Minibinder variants against Family with sequence similarity 98 member A

The target was Family with sequence similarity 98 member A, modelled with this sequence: MECDLMETDILESLEDLGYKGPLLEDGALSQAVSAGASSPEFTKLCAWLVSELRVLCKLEENVQATNSPSEAEEFQLEVSGLLGEMNCPYLSLTSGDVTKRLLIQKNCLLLLIKGNISKSST

The starting binder had this sequence: PSPKKMRVMSELLEIEREIREEKGPGNLSLSDREKIAILKLAVLIIMIIPVKDAEKIGKWAKDMVNN

Predicted starting complex, target first:
């Protein structure tokens, strides 16, 4: 199965970066990906990777691991903020009008705050 | 995962592999590690987003690492 080969490549790469978490076990990554942002194991992996990026790229935004599926929308908002700092053109990470409206409002407020700081630093 | 997502993720993983194999484990620079982390983040994000957005994330990641 081609998905198994891709999963293996992903896990080996994570391990080379220093990842030691439970998603290295058989089937764990595939199961976590099925739940996506609703999986605390998946968000924990993302948060770990973001912590590496924050150091390497000196980023201000952060992405935190979640403890329950109910925090999935907050996680997606944090990912959107990080991608915005990295100039990614992807503006919407969730479906649904309510979630999209909250994401837009939060990003507008953050941009106003970050804009004042960014002018001083470049 | 959809065939479009699989194709985009495969492209990013190949770029990452080229960086690691061309340089070797002991020769990765700080910027090489940044590129690898960016590519991996893009792959993880593509796994959870709608199919329609996968190519946008892939192009962003490629643009980030081509400099």
């Amino acid at each position: 199965m081609e998905c198994d080969l891709m999963e293996t490549d992903i896990l080996e790469s994570l391990e080379d970066l220093g990842y030691k978490g439970p998603l290295l076990e058989d089937g764990a990554l595939s199961q976590a990906v099925s739940a996506g942002a609703s999986s605390p194991e998946f968000t924990k992996l993302c948060a770990w990777l973001v912590s590496e990026l924050r150091v390497l790229c000196k980023l201000e935004e952060n992405v935190q691991a979640t403890n329950s599926p109910s925090e999935a929308e907050e996680f997606q908002l944090e990912v959107s903020g990080l991608l915005g700092e990295m100039n990614c053109p992807y503006l919407s990470l969730t479906s649904g009008d309510v979630t999209k409206r909250l994401l837009i409002q939060k990003n507008c407020l953050l941009l106003l705050i970050k804009g004042n700081i960014s002018k001083s630093s470049t | 995962p959809s065939p479009k997502k699989m194709r985009v993720m495969s492209e990013l993983l190949e770029i990452e592999r080229e960086i690691r194999e061309e340089k070797g484990p002991g020769n990765l620079s700080l910027s090489d590690r940044e590129k690898i982390a960016i590519l991996k983040l893009a792959v993880l994000i593509i796994m959870i987003i709608p199919v329609k957005d996968a190519e946008k994330i892939g192009k962003w990641a490629k643009d980030m690492v081509n400099n």

All the structures and effects on binding described here came from computational prediction, and none was measured at the bench.

We begin with L44D, in the binder's second helix, which made the modelled interaction far weaker. Leu44 had rested against the target's Phe42, Leu45 and Cys46, whereas with aspartate the binder could not be placed reliably at all. Burying a charge in that nonpolar patch was the likely problem. The starting design remained the parent sequence, the running best on which each new mutation was made.

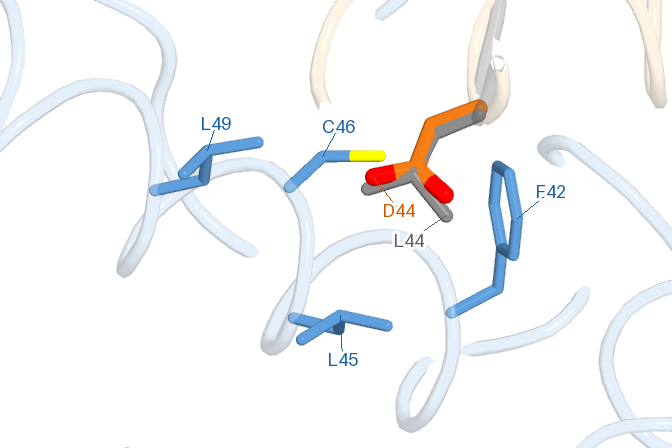
L44D laid onto the earlier pose, with the old side chain gray, the new one orange, and target Phe42, Leu45, Cys46 and Leu49 blue. Here and below, any dashes link polar atoms that lie close in one sampled model; the text goes by what most predictions agree on, which may be fewer bonds.

In round two, L13S in the first helix was predicted to be neutral. Leucine had lain against target Met6 and Ile10, while serine only grazed Met6 and Asp9. A new salt bridge from binder Arg20 to target Glu12 may have offset the lost packing. The parent sequence kept its leucine.

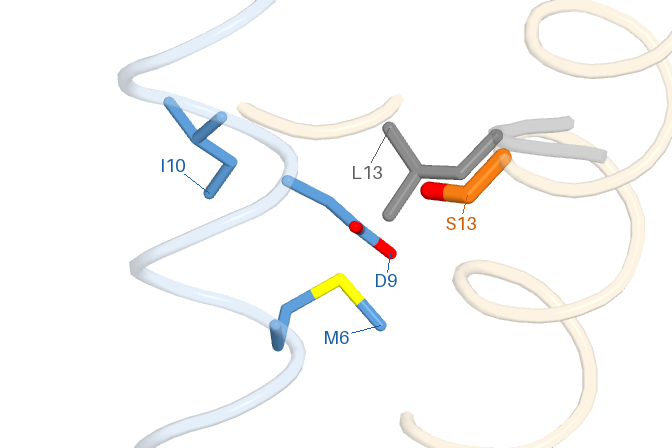
L13S beside target Met6, Asp9 and Ile10.

One turn along, R17K scored level with the parent sequence and was set aside. Arginine and lysine each formed a salt bridge with target Asp9, so either positive side chain seemed to serve.

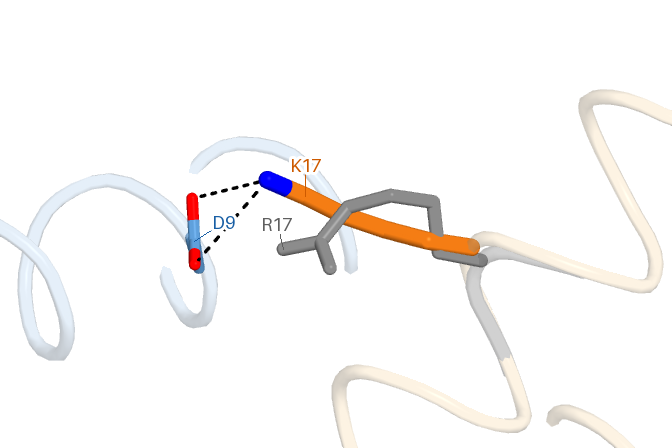
R17K beside target Asp9.

Round four tried P1Y at the binder's amino terminus, and the modelled interaction hardly changed. Tyrosine kept proline's contact with target Cys3, reached Val33 and hydrogen bonded to Glu7. Those additions brought no evident advantage, and proline stayed.

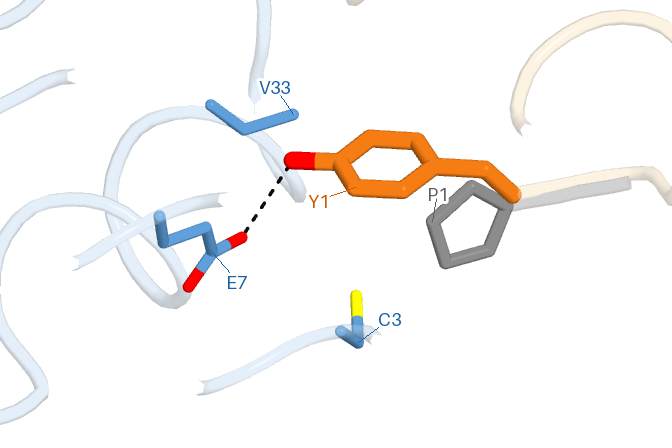
P1Y with target Cys3, Glu7 and Val33.

Next, S10N in the first helix was predicted to be neutral. Asparagine settled against target Met6, which serine had only brushed, but binder Arg20 lost its hydrogen bond to target Ser13. The mutation was not kept.

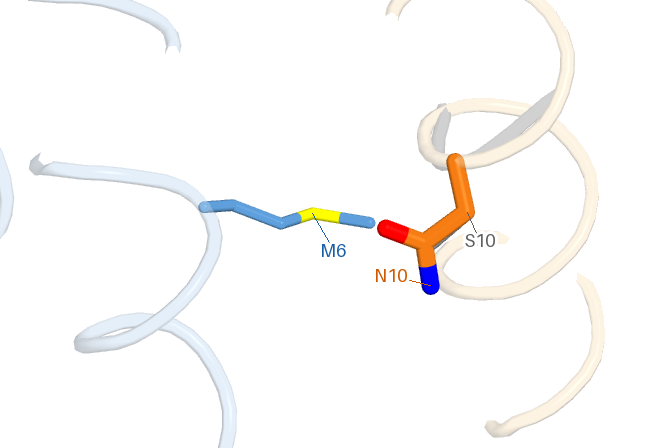
S10N next to target Met6.

Round six, L44V, scored about the same as the parent sequence, although the binder adopted a different pose. Valine met target Leu49 and Val50 instead of Phe42, Leu45 and Cys46. Set beside the aspartate result, this suggested that the position tolerated a smaller nonpolar residue much more readily than a charge. Leucine was retained.

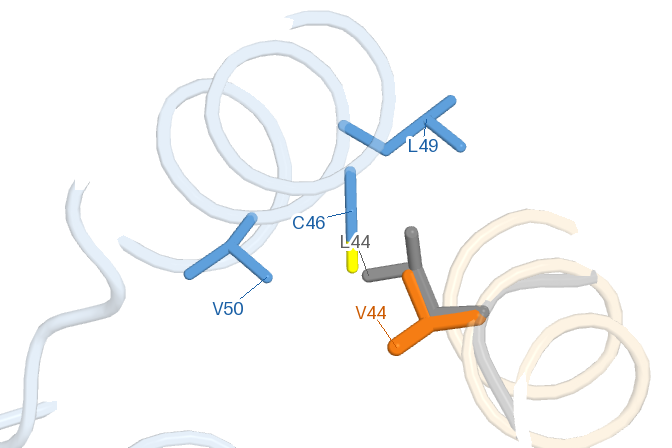
L44V with the old binder laid onto the new pose, near target Cys46, Leu49 and Val50.

With L30F, early in the second helix, predicted binding was essentially unchanged. Phenylalanine leaned on target Leu56, which leucine had scarcely reached, but that contact apparently mattered little, and the parent sequence stood.

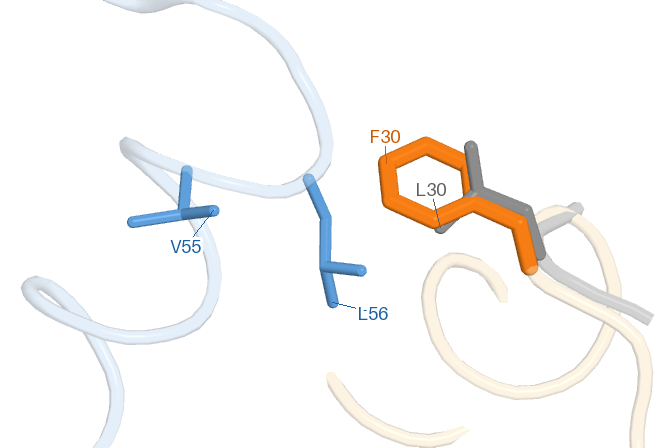
L30F beside target Val55 and Leu56.

Round eight introduced A37L in the second helix, and the modelled interaction got stronger. Alanine had only skimmed target Leu49, Leu53 and Leu56, whereas leucine nestled against Leu17, Glu52 and Leu53, probably filling spare room between the target's helices. Nearby, binder Arg33 gained a hydrogen bond to the backbone of target Leu17. This variant became the parent sequence.

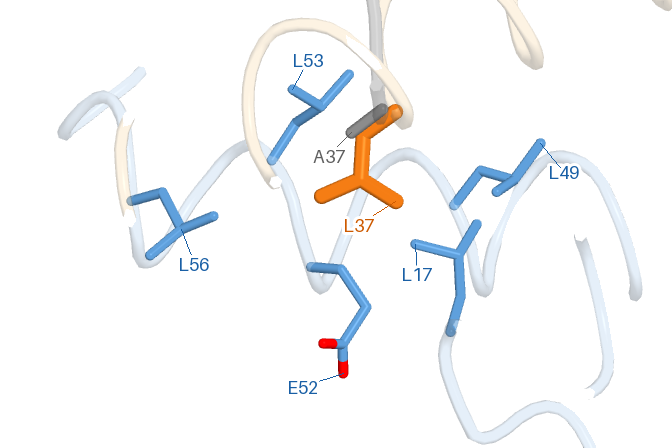
A37L among target Leu17, Leu49, Glu52, Leu53 and Leu56.

On that background, M47Y, near the end of the same helix, scored far above the parent sequence. Methionine had touched target Val33, while tyrosine spanned Ile10, Val33 and Phe42. Its broad, rigid ring plausibly fitted this nonpolar pocket more fully than a flexible chain could. Binder Ile38 also picked up target Leu53, and the mutation was carried forward.

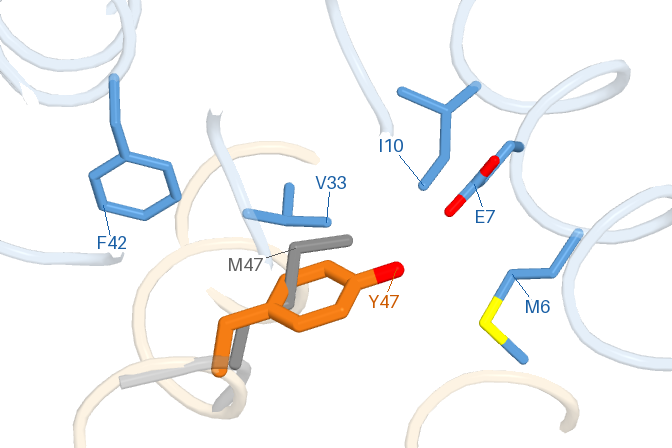
M47Y with target Ile10, Val33 and Phe42.

In round ten, K40L in the middle of the second helix was predicted to be beneficial. Lysine had hydrogen bonded to target Ser13 while lying against Leu14 and Leu49. Leucine gave up the bond but touched all three, presumably avoiding the cost of holding a charge in greasy surroundings. It joined A37L and M47Y in the parent sequence.

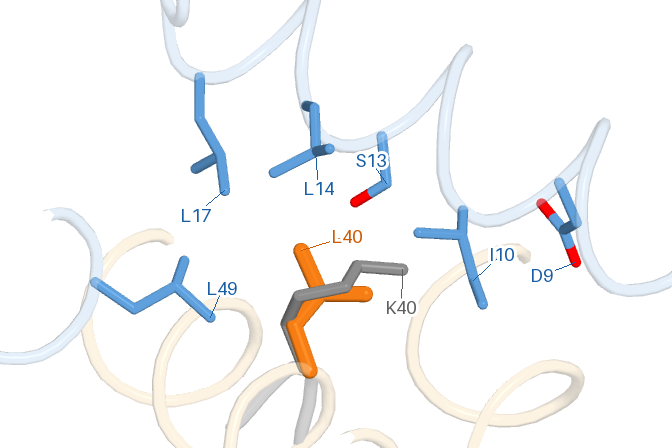
K40L facing target Ser13, Leu14 and Leu49.

Then came I48N, at the end of the second helix, and the modelled interaction got weaker. Isoleucine had contacted target Gly36, Ala37, Phe42 and Phe75, but asparagine held only Gly36 and Phe42. The binder's neighbouring Tyr47 also lost target Phe42. A polar amide seemed a poor match for this aromatic patch, and isoleucine stayed.

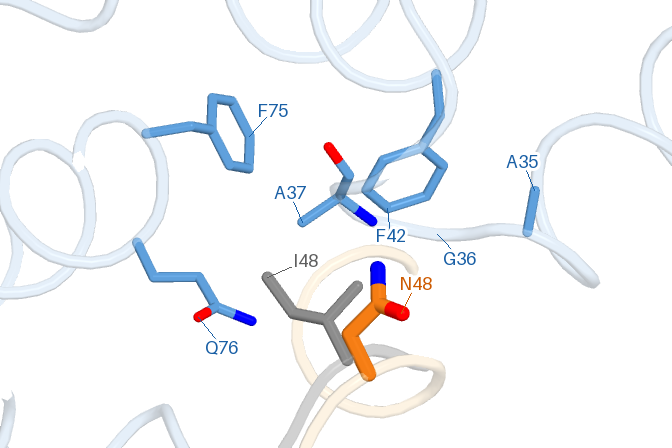
I48N near target Gly36, Ala37, Phe42 and Phe75.

Round twelve reversed a charge in the first helix with E16K, which was predicted to be neutral. Like glutamate, lysine hydrogen bonded to target Ser13, and it added salt bridges to Asp9 and Glu12. Such pairs often yield little where water competes for the charges, which may have applied here. The mutation was left behind.

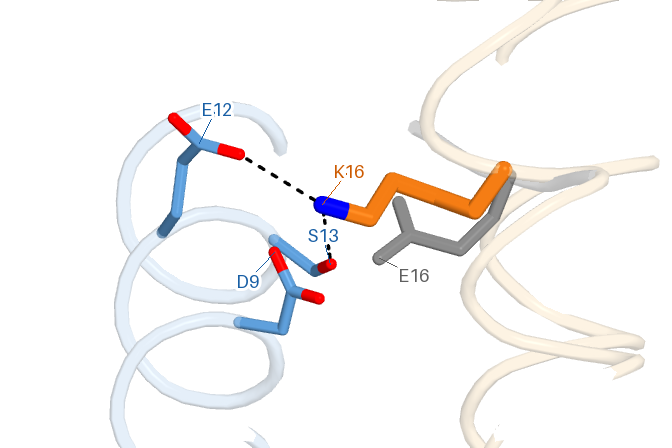
E16K with target Asp9, Glu12 and Ser13.

I36L, in the second helix, scored below the parent sequence and was dropped. Both isomers touched target Leu17, so the local contact did not explain the result. Farther away, the binder's third helix lost contacts with target Leu83, Ser92 and Leu93, perhaps reflecting a small shift in how the binder sat.

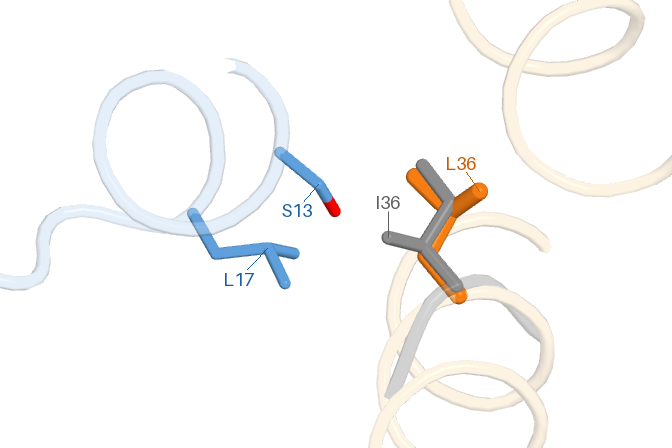
I36L beside target Ser13 and Leu17.

Round fourteen moved to that third helix with D53E, which was predicted to be deleterious. Aspartate had hydrogen bonded to target Ser92 and rested on Leu93, while glutamate merely brushed Tyr90. Binder Lys56 and Ile57 lost contacts too. Since the charge was unchanged, the extra length was the likely cause, and aspartate was retained.

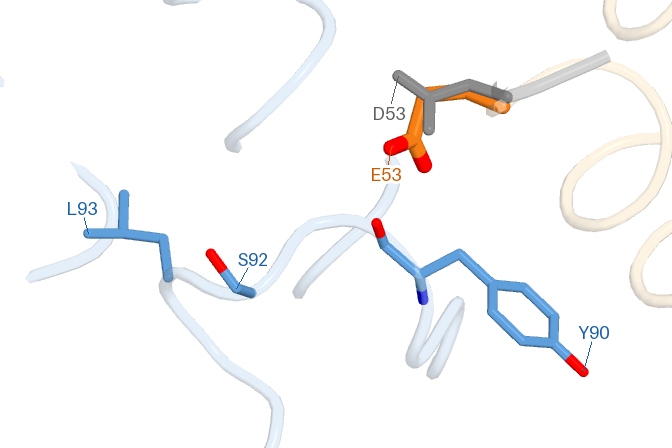
D53E by target Tyr90, Ser92 and Leu93.

With Y47W, the modelled interaction became far weaker. Tryptophan touched target Ile10 and Val33 but lacked tyrosine's contact with Phe42, and binder Ile48 lost target Ala37. The double ring may have been too bulky to seat in the pocket, so tyrosine kept its place.

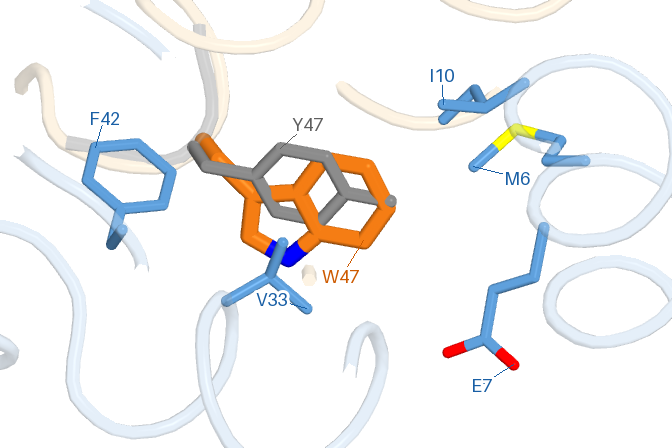
Y47W with target Ile10, Val33 and Phe42.

Round sixteen combined E16A and R20K in the first helix, and the pair scored above the parent sequence. Alanine gave up glutamate's hydrogen bond to target Ser13, while lysine preserved arginine's hydrogen bond to Ser13 and salt bridge to target Asp16. Binder Leu13 and Leu30 gained contacts with target Asp9 and Leu56, respectively. Less crowding around Ser13 might have helped, but neither mutation was tried alone, so neither could take the credit. Both were carried forward.

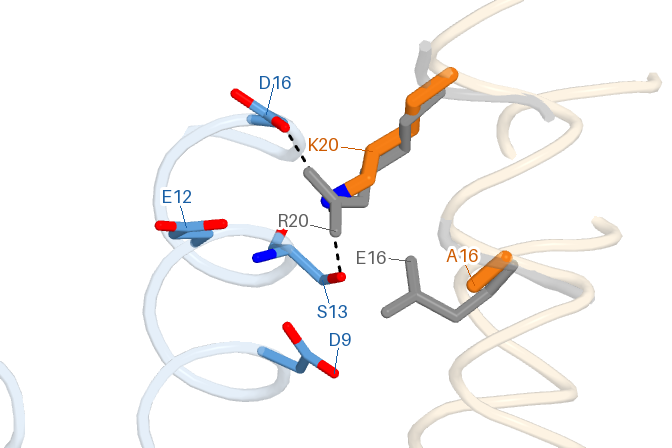
E16A and R20K opposite target Asp9, Glu12, Ser13 and Asp16.

Round seventeen paired Y47F with K56R, a combination that was predicted to be deleterious and was not kept. Phenylalanine held target Val33 but lost Ile10 and Phe42. In the third helix, lysine had lain on target Tyr90 and hydrogen bonded to Ser92, whereas arginine only grazed Tyr90. The missing hydroxyl, the larger charged group or both could have been responsible.

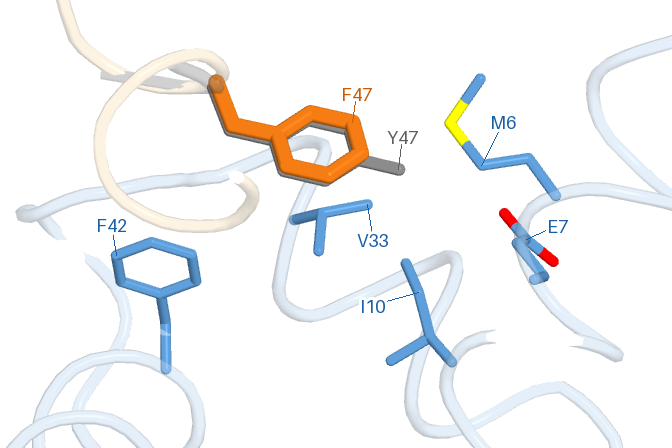
Y47F with target Ile10, Val33 and Phe42.

The best design overall carried E16A, R20K, A37L, K40L and M47Y. It scored far above the starting binder, and its interface was predicted with confidence.

Its sequence was: PSPKKMRVMSELLEIAREIKEEKGPGNLSLSDREKILILLLAVLIIYIIPVKDAEKIGKWAKDMVNN

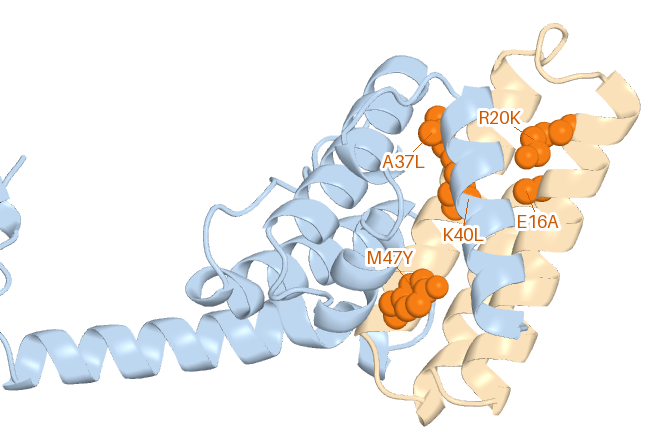
The whole final complex, with the target pale blue, the binder pale orange and the side chains that differ from the start as orange spheres.

So what did this target want from a binder? Above all, the predictions favored a well-fitted, largely nonpolar face on the second helix. That meant leucine at binder position 37, between target Leu17 and Leu53, and leucine at 40, against target Leu14 and Leu49. It also meant nonpolar side chains at 44 and 48, around target Phe42, and tyrosine at 47, reaching target Ile10, Val33 and Phe42.

On the flanks, the favored design placed a short aspartate at binder position 53 and lysine at 56 against the target's Tyr90 to Leu93 stretch. It also paired alanine at 16 with lysine at 20, near target Ser13 and Asp16. Binder Trp60 lay against target Leu83, Met86 and Cys88, but its importance went untested.

The predictions disfavored a negative charge at binder position 44, a polar amide at 48 and tryptophan at 47, and even the modest swaps to leucine at 36 and glutamate at 53. Extra contacts or salt bridges at the edges made little predicted difference by themselves. The clearest modelled gains came from matching the shape and chemistry of the target's nonpolar centre.